# Interface changes in a minibinder against salivary protein 15a

The binder covers a largely helical surface of salivary protein 15a from the sand fly Phlebotomus duboscqi, where charged and hydrophobic side chains lie alongside two polar loops.

Target sequence: ETPSQKCEEKYKGNTDKISCLHHCKYQYYGFIDVNYNIAQSEIRKFSNVLMDYGVVDKSKKRELKKVMHECAKQVKKEARKDSHWLNCRTSINYYRCVLTSKLIGPQRFDKAIQDYDKTISV

Starting sequence of the 92-residue binder: SEEELLRKGKELEKRLKKELGDWVNVEVEFVKGKLPTVFVYHYNPKGSFSEEEIKKSRRVVERLGKEVFKEYNFEMELFVFGQLNLAVLTIL

Predicted starting complex, target first:
């Protein structure tokens, strides 16, 4: 089954946690770990997928990774100011930060994620 | 107040579920030094939203957001992640 199929089944009876459904999928993609950490390996994976699927030109690799690194730092900083620990919304805020950059077209991103999801068996 | 915004978030979610179905939820976030933020998650378990479905989701969220948060001004931004439409309402 794909990450989408597995995560949708997990949250089918609990639609009050759609942010966690999203995190469930994206951690299977390798863009964030299950505990909401975003290390060099996760940034490498995310950037490679976006470049491999033509979402971001390969000539922009350094710029893209810099944005991802800065966004990862920012969401960890903001989570520490909140009296609560990293959570599914931290994951959402990371992707929101990355998508705010001018490097990523939303339509190409959407298509790439759909195609990538189908390549993963969990 | 935070209590009022949390109550309004629950009201918005209730109304959204009536119009958009069960695959909707609303979260309100308070971060020190930042404006209150309302996250509206609208998920499509059947696949990615079409452009028509994205437009409908945006229209419904904007209308109900204005009705429920009528005492406030807010800016709305839409993020599309394929099967997830995220609307972010920043309370000014």
């Amino acid at each position: 089954e794909t990450p989408s199929q597995k995560c949708e089944e997990k949250y089918k009876g609990n639609t009050d946690k759609i942010s966690c459904l999203h995190h469930c999928k994206y951690q299977y993609y390798g863009f964030i770990d299950v505990n909401y950490n975003i290390a060099q390996s996760e940034i490498r994976k995310f950037s490679n997928v976006l470049m491999d699927y033509g979402v971001v030109d390969k000539s922009k690799k350094r710029e893209l990774k810099k944005v991802m690194h800065e966004c990862a730092k920012q969401v960890k900083k903001e989570a520490r100011k909140d009296s609560h620990w990293l959570n599914c919304r931290t994951s959402i805020n990371y992707y929101r930060c990355v998508l705010t950059s001018k490097l990523i077209g939303p339509q190409r991103f959407d298509k790439a994620i759909q195609d990538y999801d189908k390549t993963i068996s969990v | 107040s935070e209590e009022e915004l949390l109550r309004k978030g629950k009201e918005l979610e209730k109304r959204l579920k009536k119009e958009l179905g069960d695959w909707v939820n609303v979260e309100v976030e308070f971060v020190k030094g930042k404006l209150p933020t309302v996250f509206v998650y609208h998920y499509n378990p059947k696949g990615s939203f079409s452009e028509e479905e994205i437009k409908k989701s945006r229209r419904v969220v904007e209308r109900l957001g204005k009705e429920v948060f009528k005492e406030y001004n807010f800016e709305m931004e839409l993020f599309v992640f394929g099967q997830l439409n995220l609307a972010v309402l920043t309370i000014l």

All structures and binding changes are computed from predicted interfaces rather than measured. Each variant is compared with the working design, the best up to that point. Residues belong to the binder unless assigned to the target.

## The first strand and nearby loops

Variant 1. With Asn25Ser, Glu29Ser and Lys32Glu in place, the binder is predicted to outbind the starting design. Ser25 keeps a hydrogen bond to the backbone of target Ile18. Ser29 trades target Arg89 and Asn93 for target Asp82, and Glu32 pairs backbone to backbone with target Lys81. Closer engagement around this target loop may explain the gain, although no change is isolated. All three carry forward.

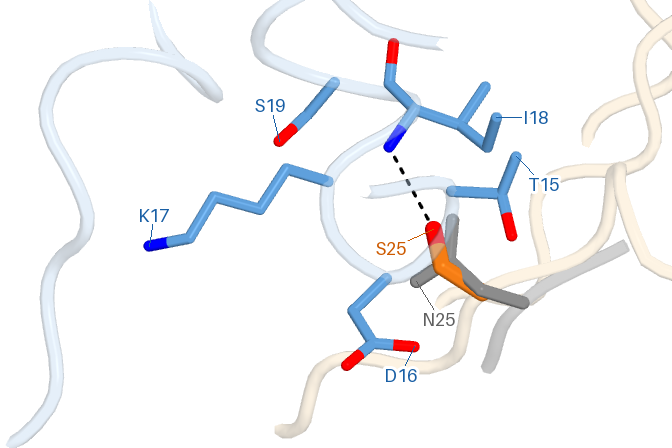
Asn25Ser near target Asp16 and Ile18, with the old side chain gray, the new one orange and target residues blue. Dashes in these pictures mark polar contacts in a single prediction; the text goes by what most predictions agree on, which may be fewer bonds.

Variant 2. Glu27Trp with Gly82Leu produces far looser predicted binding than the working design. Trp27 lies against target His84, Trp85, Leu86 and Arg89, but forfeits glutamate's salt bridge to target Arg89 and hydrogen bond to target Ser19. Added packing, including that of Leu82 against target Asp110, apparently cannot replace these polar interactions.

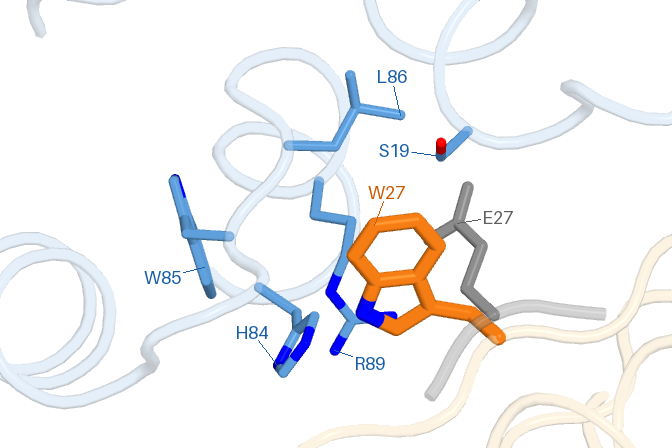
Glu27Trp with target Ser19, Trp85 and Arg89.

Variant 3. Spanning the first strand and its flanking loops, Asp22His, Ser25Leu and Phe30Asn greatly weaken modelled binding. His22 and Leu25 lose the hydrogen bonds to target Thr15 and Ile18, respectively. Asn30 gives up aromatic packing against target His84 and backbone bonds to target Asp82 and Ser83, suggesting that both ends of the strand loosen.

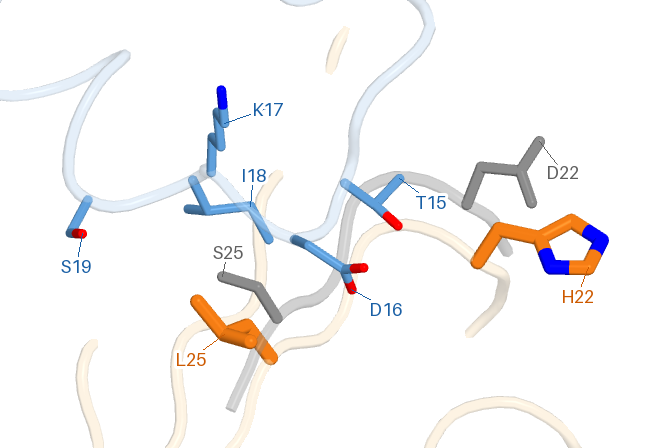
Ser25Leu and Asp22His with target Thr15, Asp16 and Ile18.

Variant 4. Given Leu6Glu, Ser25Ala and Val31Phe, predicted binding drops sharply. Ala25 lacks the hydroxyl that bonds to target Ile18, and Glu6, in the first helix, loses leucine's packing against target His84. These losses probably outweigh the new contact between Phe31 and target Trp85.

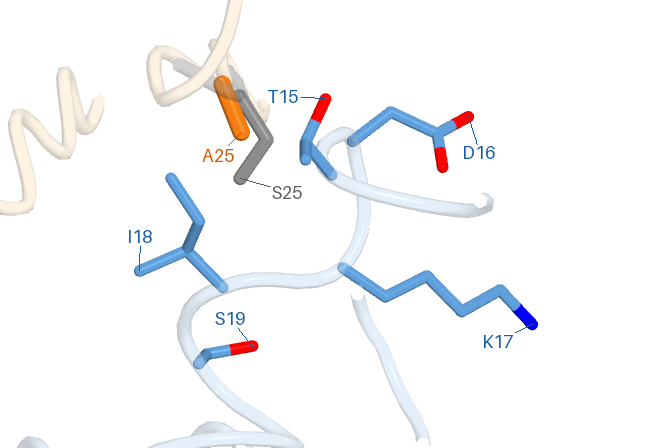
Ser25Ala with target Asp16 and Ile18.

## Loops and strands facing the target helices

Variant 5. Relative to the working design, Asp22Glu and Gln83Lys are predicted to favor complex formation slightly. Glu22 preserves the backbone bond to target Thr15. Lys83 replaces hydrogen bonds to target Glu8 and Lys25 with a salt bridge to that glutamate, a plausible source of the gain. Both loop changes are retained.

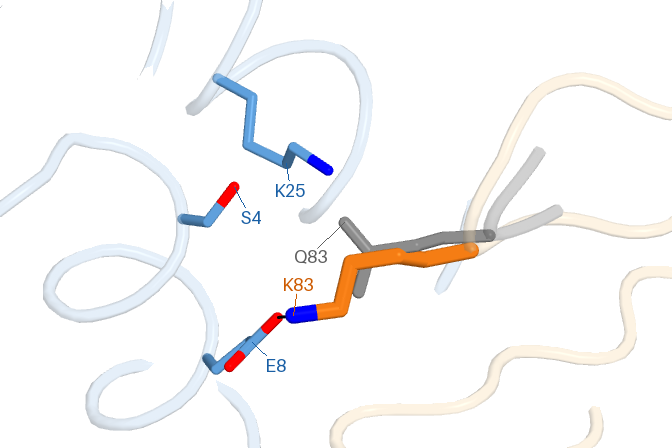
Gln83Lys with target Ser4, Glu8 and Lys25.

Variant 6. With Glu13Gln, Thr37Glu and Phe81Met, the binder is expected to match the working design. Gln13, in the first helix, hydrogen-bonds to target Asp16, and Glu37, in the second strand, pairs with target Arg96. Met81 still meets target Tyr95 but loses the ring's contacts with target His22 and Phe109. Gains and losses may cancel, and nothing carries forward.

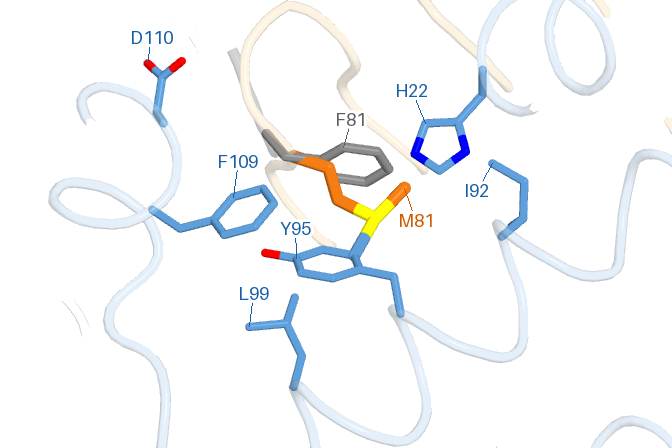
Phe81Met with target His22, Tyr95 and Phe109.

Variant 7. Val28Gln, Ser29Glu and Ser48Arg produce roughly equivalent computed binding. The Gln28 backbone bonds to target Arg89, and Arg48 forms a salt bridge with target Asp110. Glu29 recovers target Arg89 and Asn93 but sits near target Asp82, where repulsion may offset the added attraction. The working design stands.

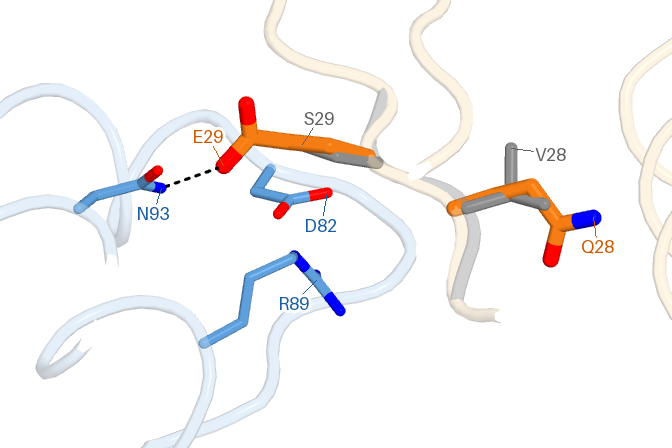
Ser29Glu and Val28Gln with target Asp82, Arg89 and Asn93.

Variant 8. Spread over two strands and a loop, Glu27Asn, Phe79Asp and Leu86Val weaken predicted binding. Neutral Asn27 bonds to target Asp16 instead of target Ser19 and loses the salt bridge to target Arg89, again suggesting a need for glutamate. Asp79 exchanges packing against target Arg96 for a salt bridge, while Val86 maintains contact with that arginine.

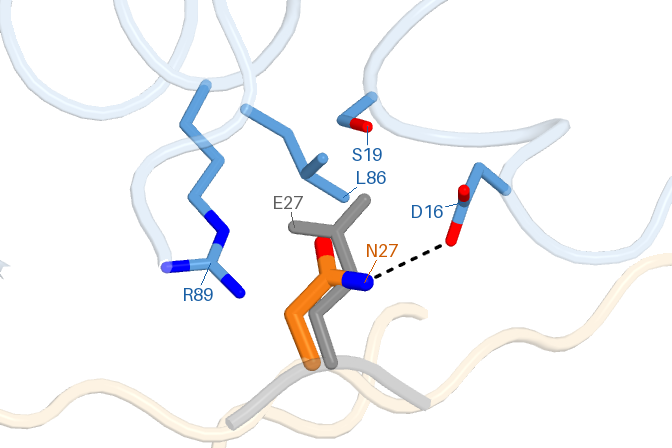
Glu27Asn with target Asp16, Ser19 and Arg89.

Variant 9. Given Glu13Gln, Phe79Pro and Val80Ile, modelled binding rises slightly. Gln13 replaces an acid near target Asp16 with a hydrogen-bonding amide, and Pro79 stays against target Arg96. Whereas Val80 makes no consistent contact, the larger Ile80 reaches target Ile92, Tyr95 and Arg96. Binder Phe39 loses packing in the same patch, perhaps limiting the gain. All three changes are kept.

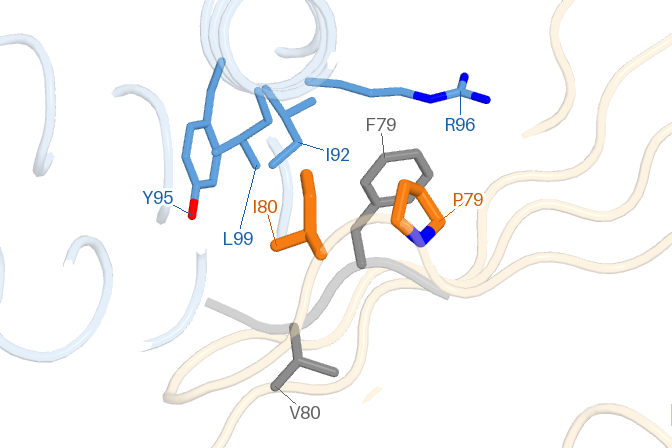
Val80Ile and Phe79Pro with target Ile92, Tyr95 and Arg96.

Variant 10. Against the working design, Phe30Tyr, Glu77Tyr and Val88Asp slightly disfavor the predicted complex. Tyr30 stays against target His84 but loses the backbone pairing with target Ser83. Tyr77 abandons the salt bridge to target Arg96, while Asp88, in the fourth strand, supplies a replacement that may soften the loss.

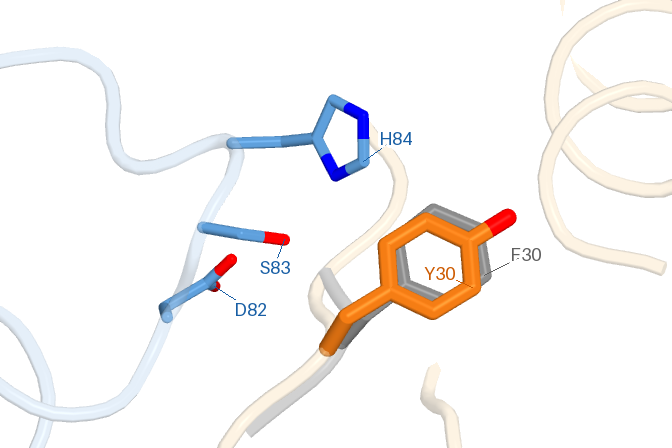
Phe30Tyr with target Asp82, Ser83 and His84.

## The first helix and the interface margins

Variant 11. Carrying Gln13Tyr, Glu22Met and Ser29Trp, the binder is predicted to fall far short of the working design. Tyr13 and Trp29 substitute packing for hydrogen bonds to target Asp16 and Asp82, respectively, while Met22 keeps its backbone bond. Binder Glu2 and Leu6 lose target Ser83 and His84, suggesting that the bulky indole disturbs the fit along this loop.

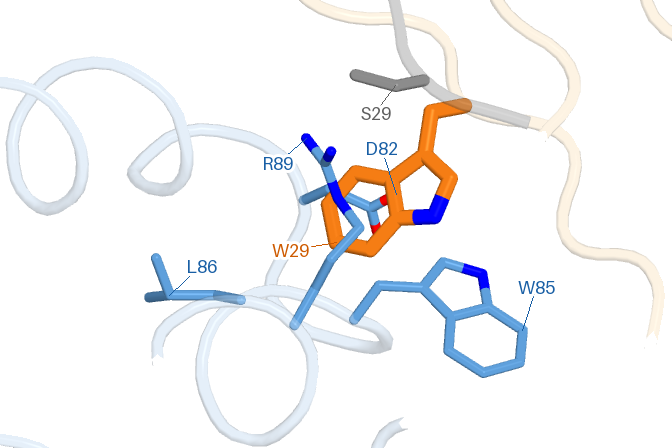
Ser29Trp with target Asp82, Trp85, Leu86 and Arg89.

Variant 12. Gln13Arg, Gly82Asp and Lys83Ser yield looser computed binding. Arg13 gains a salt bridge to target Asp16, but Ser83 loses the one to target Glu8. Asp82 hydrogen-bonds to target Tyr95 while bringing negative charge close to target Asp110. The loop probably becomes a poorer match for its acidic surroundings.

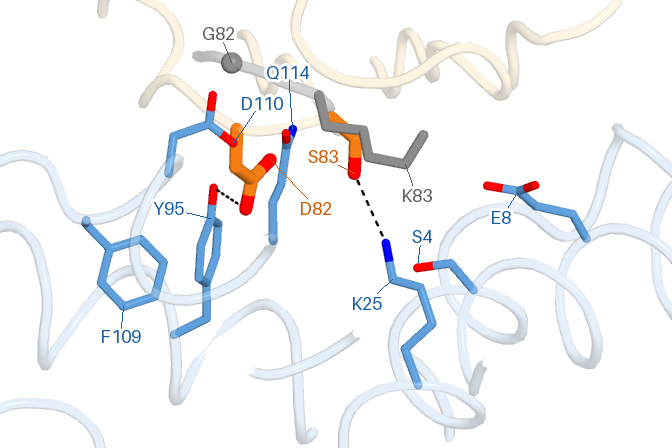
Lys83Ser and Gly82Asp with target Glu8, Tyr95 and Asp110.

Variant 13. At scattered strand and loop sites, Val24Met, Gly47Glu and Val88Ala reduce predicted affinity. Met24, like valine, only grazes the target, and Glu47 finds no lasting partner. The shorter Ala88 largely loses contact with target Arg96, which may contribute, as may lost contacts along the binder's first helix.

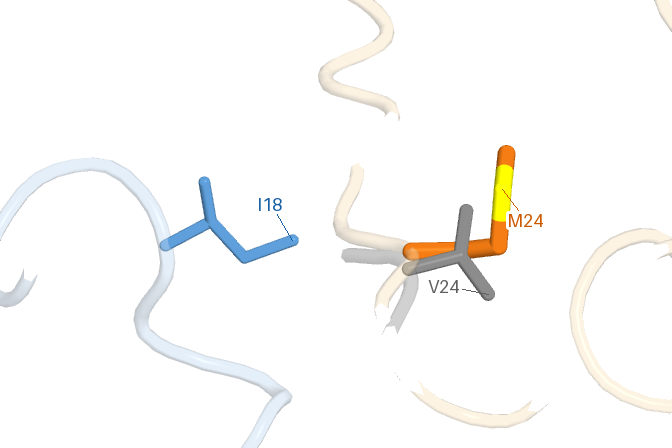
Val24Met with target Ile18.

Variant 14. Given Val24Tyr and Glu32Gln, modelled binding declines. Tyr24 remains marginal to the interface, and Gln32 keeps both backbone pairing and packing with target Lys81. These local contacts do not explain the result, although hydrogen bonds to target Ser83 disappear elsewhere.

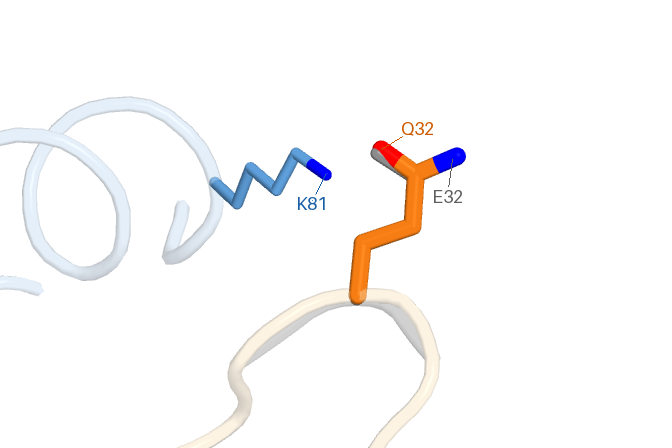
Glu32Gln with target Lys81.

Variant 15. Relative to the working design, Lys17Arg, Arg59Lys and Glu67Lys leave predicted complex formation essentially unaffected. Arg17 still hydrogen-bonds to target Thr15 but lacks lysine's salt bridge to target Asp16, suggesting that this pairing is dispensable. Positions 59 and 67, in the second helix, make no sustained target contact before or after. The changes are not adopted.

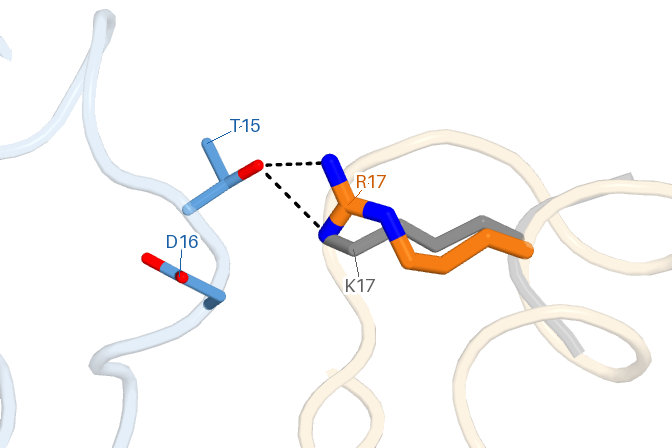
Lys17Arg with target Thr15 and Asp16.

## The whole interface

Variant 9 is the best design overall, with a confidently modelled interface and far stronger predicted binding than the start. It carries Glu13Gln, Asp22Glu, Asn25Ser, Glu29Ser, Lys32Glu, Phe79Pro, Val80Ile and Gln83Lys.

Final sequence: SEEELLRKGKELQKRLKKELGEWVSVEVSFVEGKLPTVFVYHYNPKGSFSEEEIKKSRRVVERLGKEVFKEYNFEMELPIFGKLNLAVLTIL

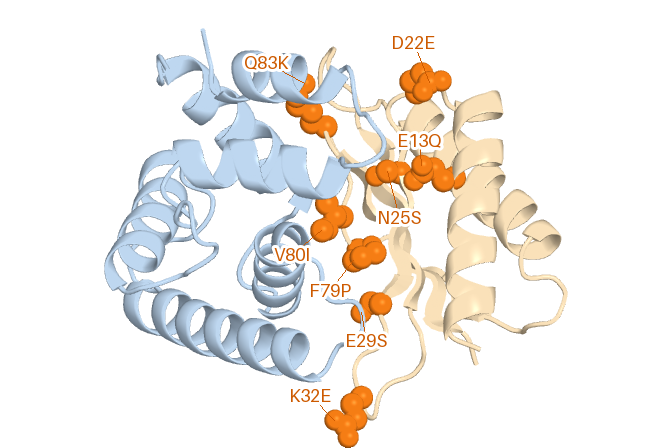
The final complex, with the target pale blue, the binder pale orange and side chains that differ from the start as orange spheres.

Because every variant combines changes, preferences at single positions are inferences. Along the first strand, the predictions favor polar side chains: serine at 25 for the backbone of target Ile18, glutamate at 27 for target Ser19 and Arg89, and serine at 29, where glutamate also appears tolerable. Nearby, they favor hydrophobic Leu6 and Phe30 against target His84, and a neutral amide at 13 beside target Asp16.

Across the target helices, the predictions favor aliphatic packing from Ile80 and Val88 around target Arg96, and a positive charge at 83 for target Glu8. The binder's aromatic Trp23, Tyr41 and Tyr43 cover the patch around target Ile18 and Leu21, but are never varied.

The changes to avoid are those that accompany weaker predicted binding: tryptophan at 27 or 29, loss of the charge at 27 or 83, nonpolar residues at 25, polar replacements at 6 or 30, larger side chains at 24, and leucine or aspartate in place of Gly82.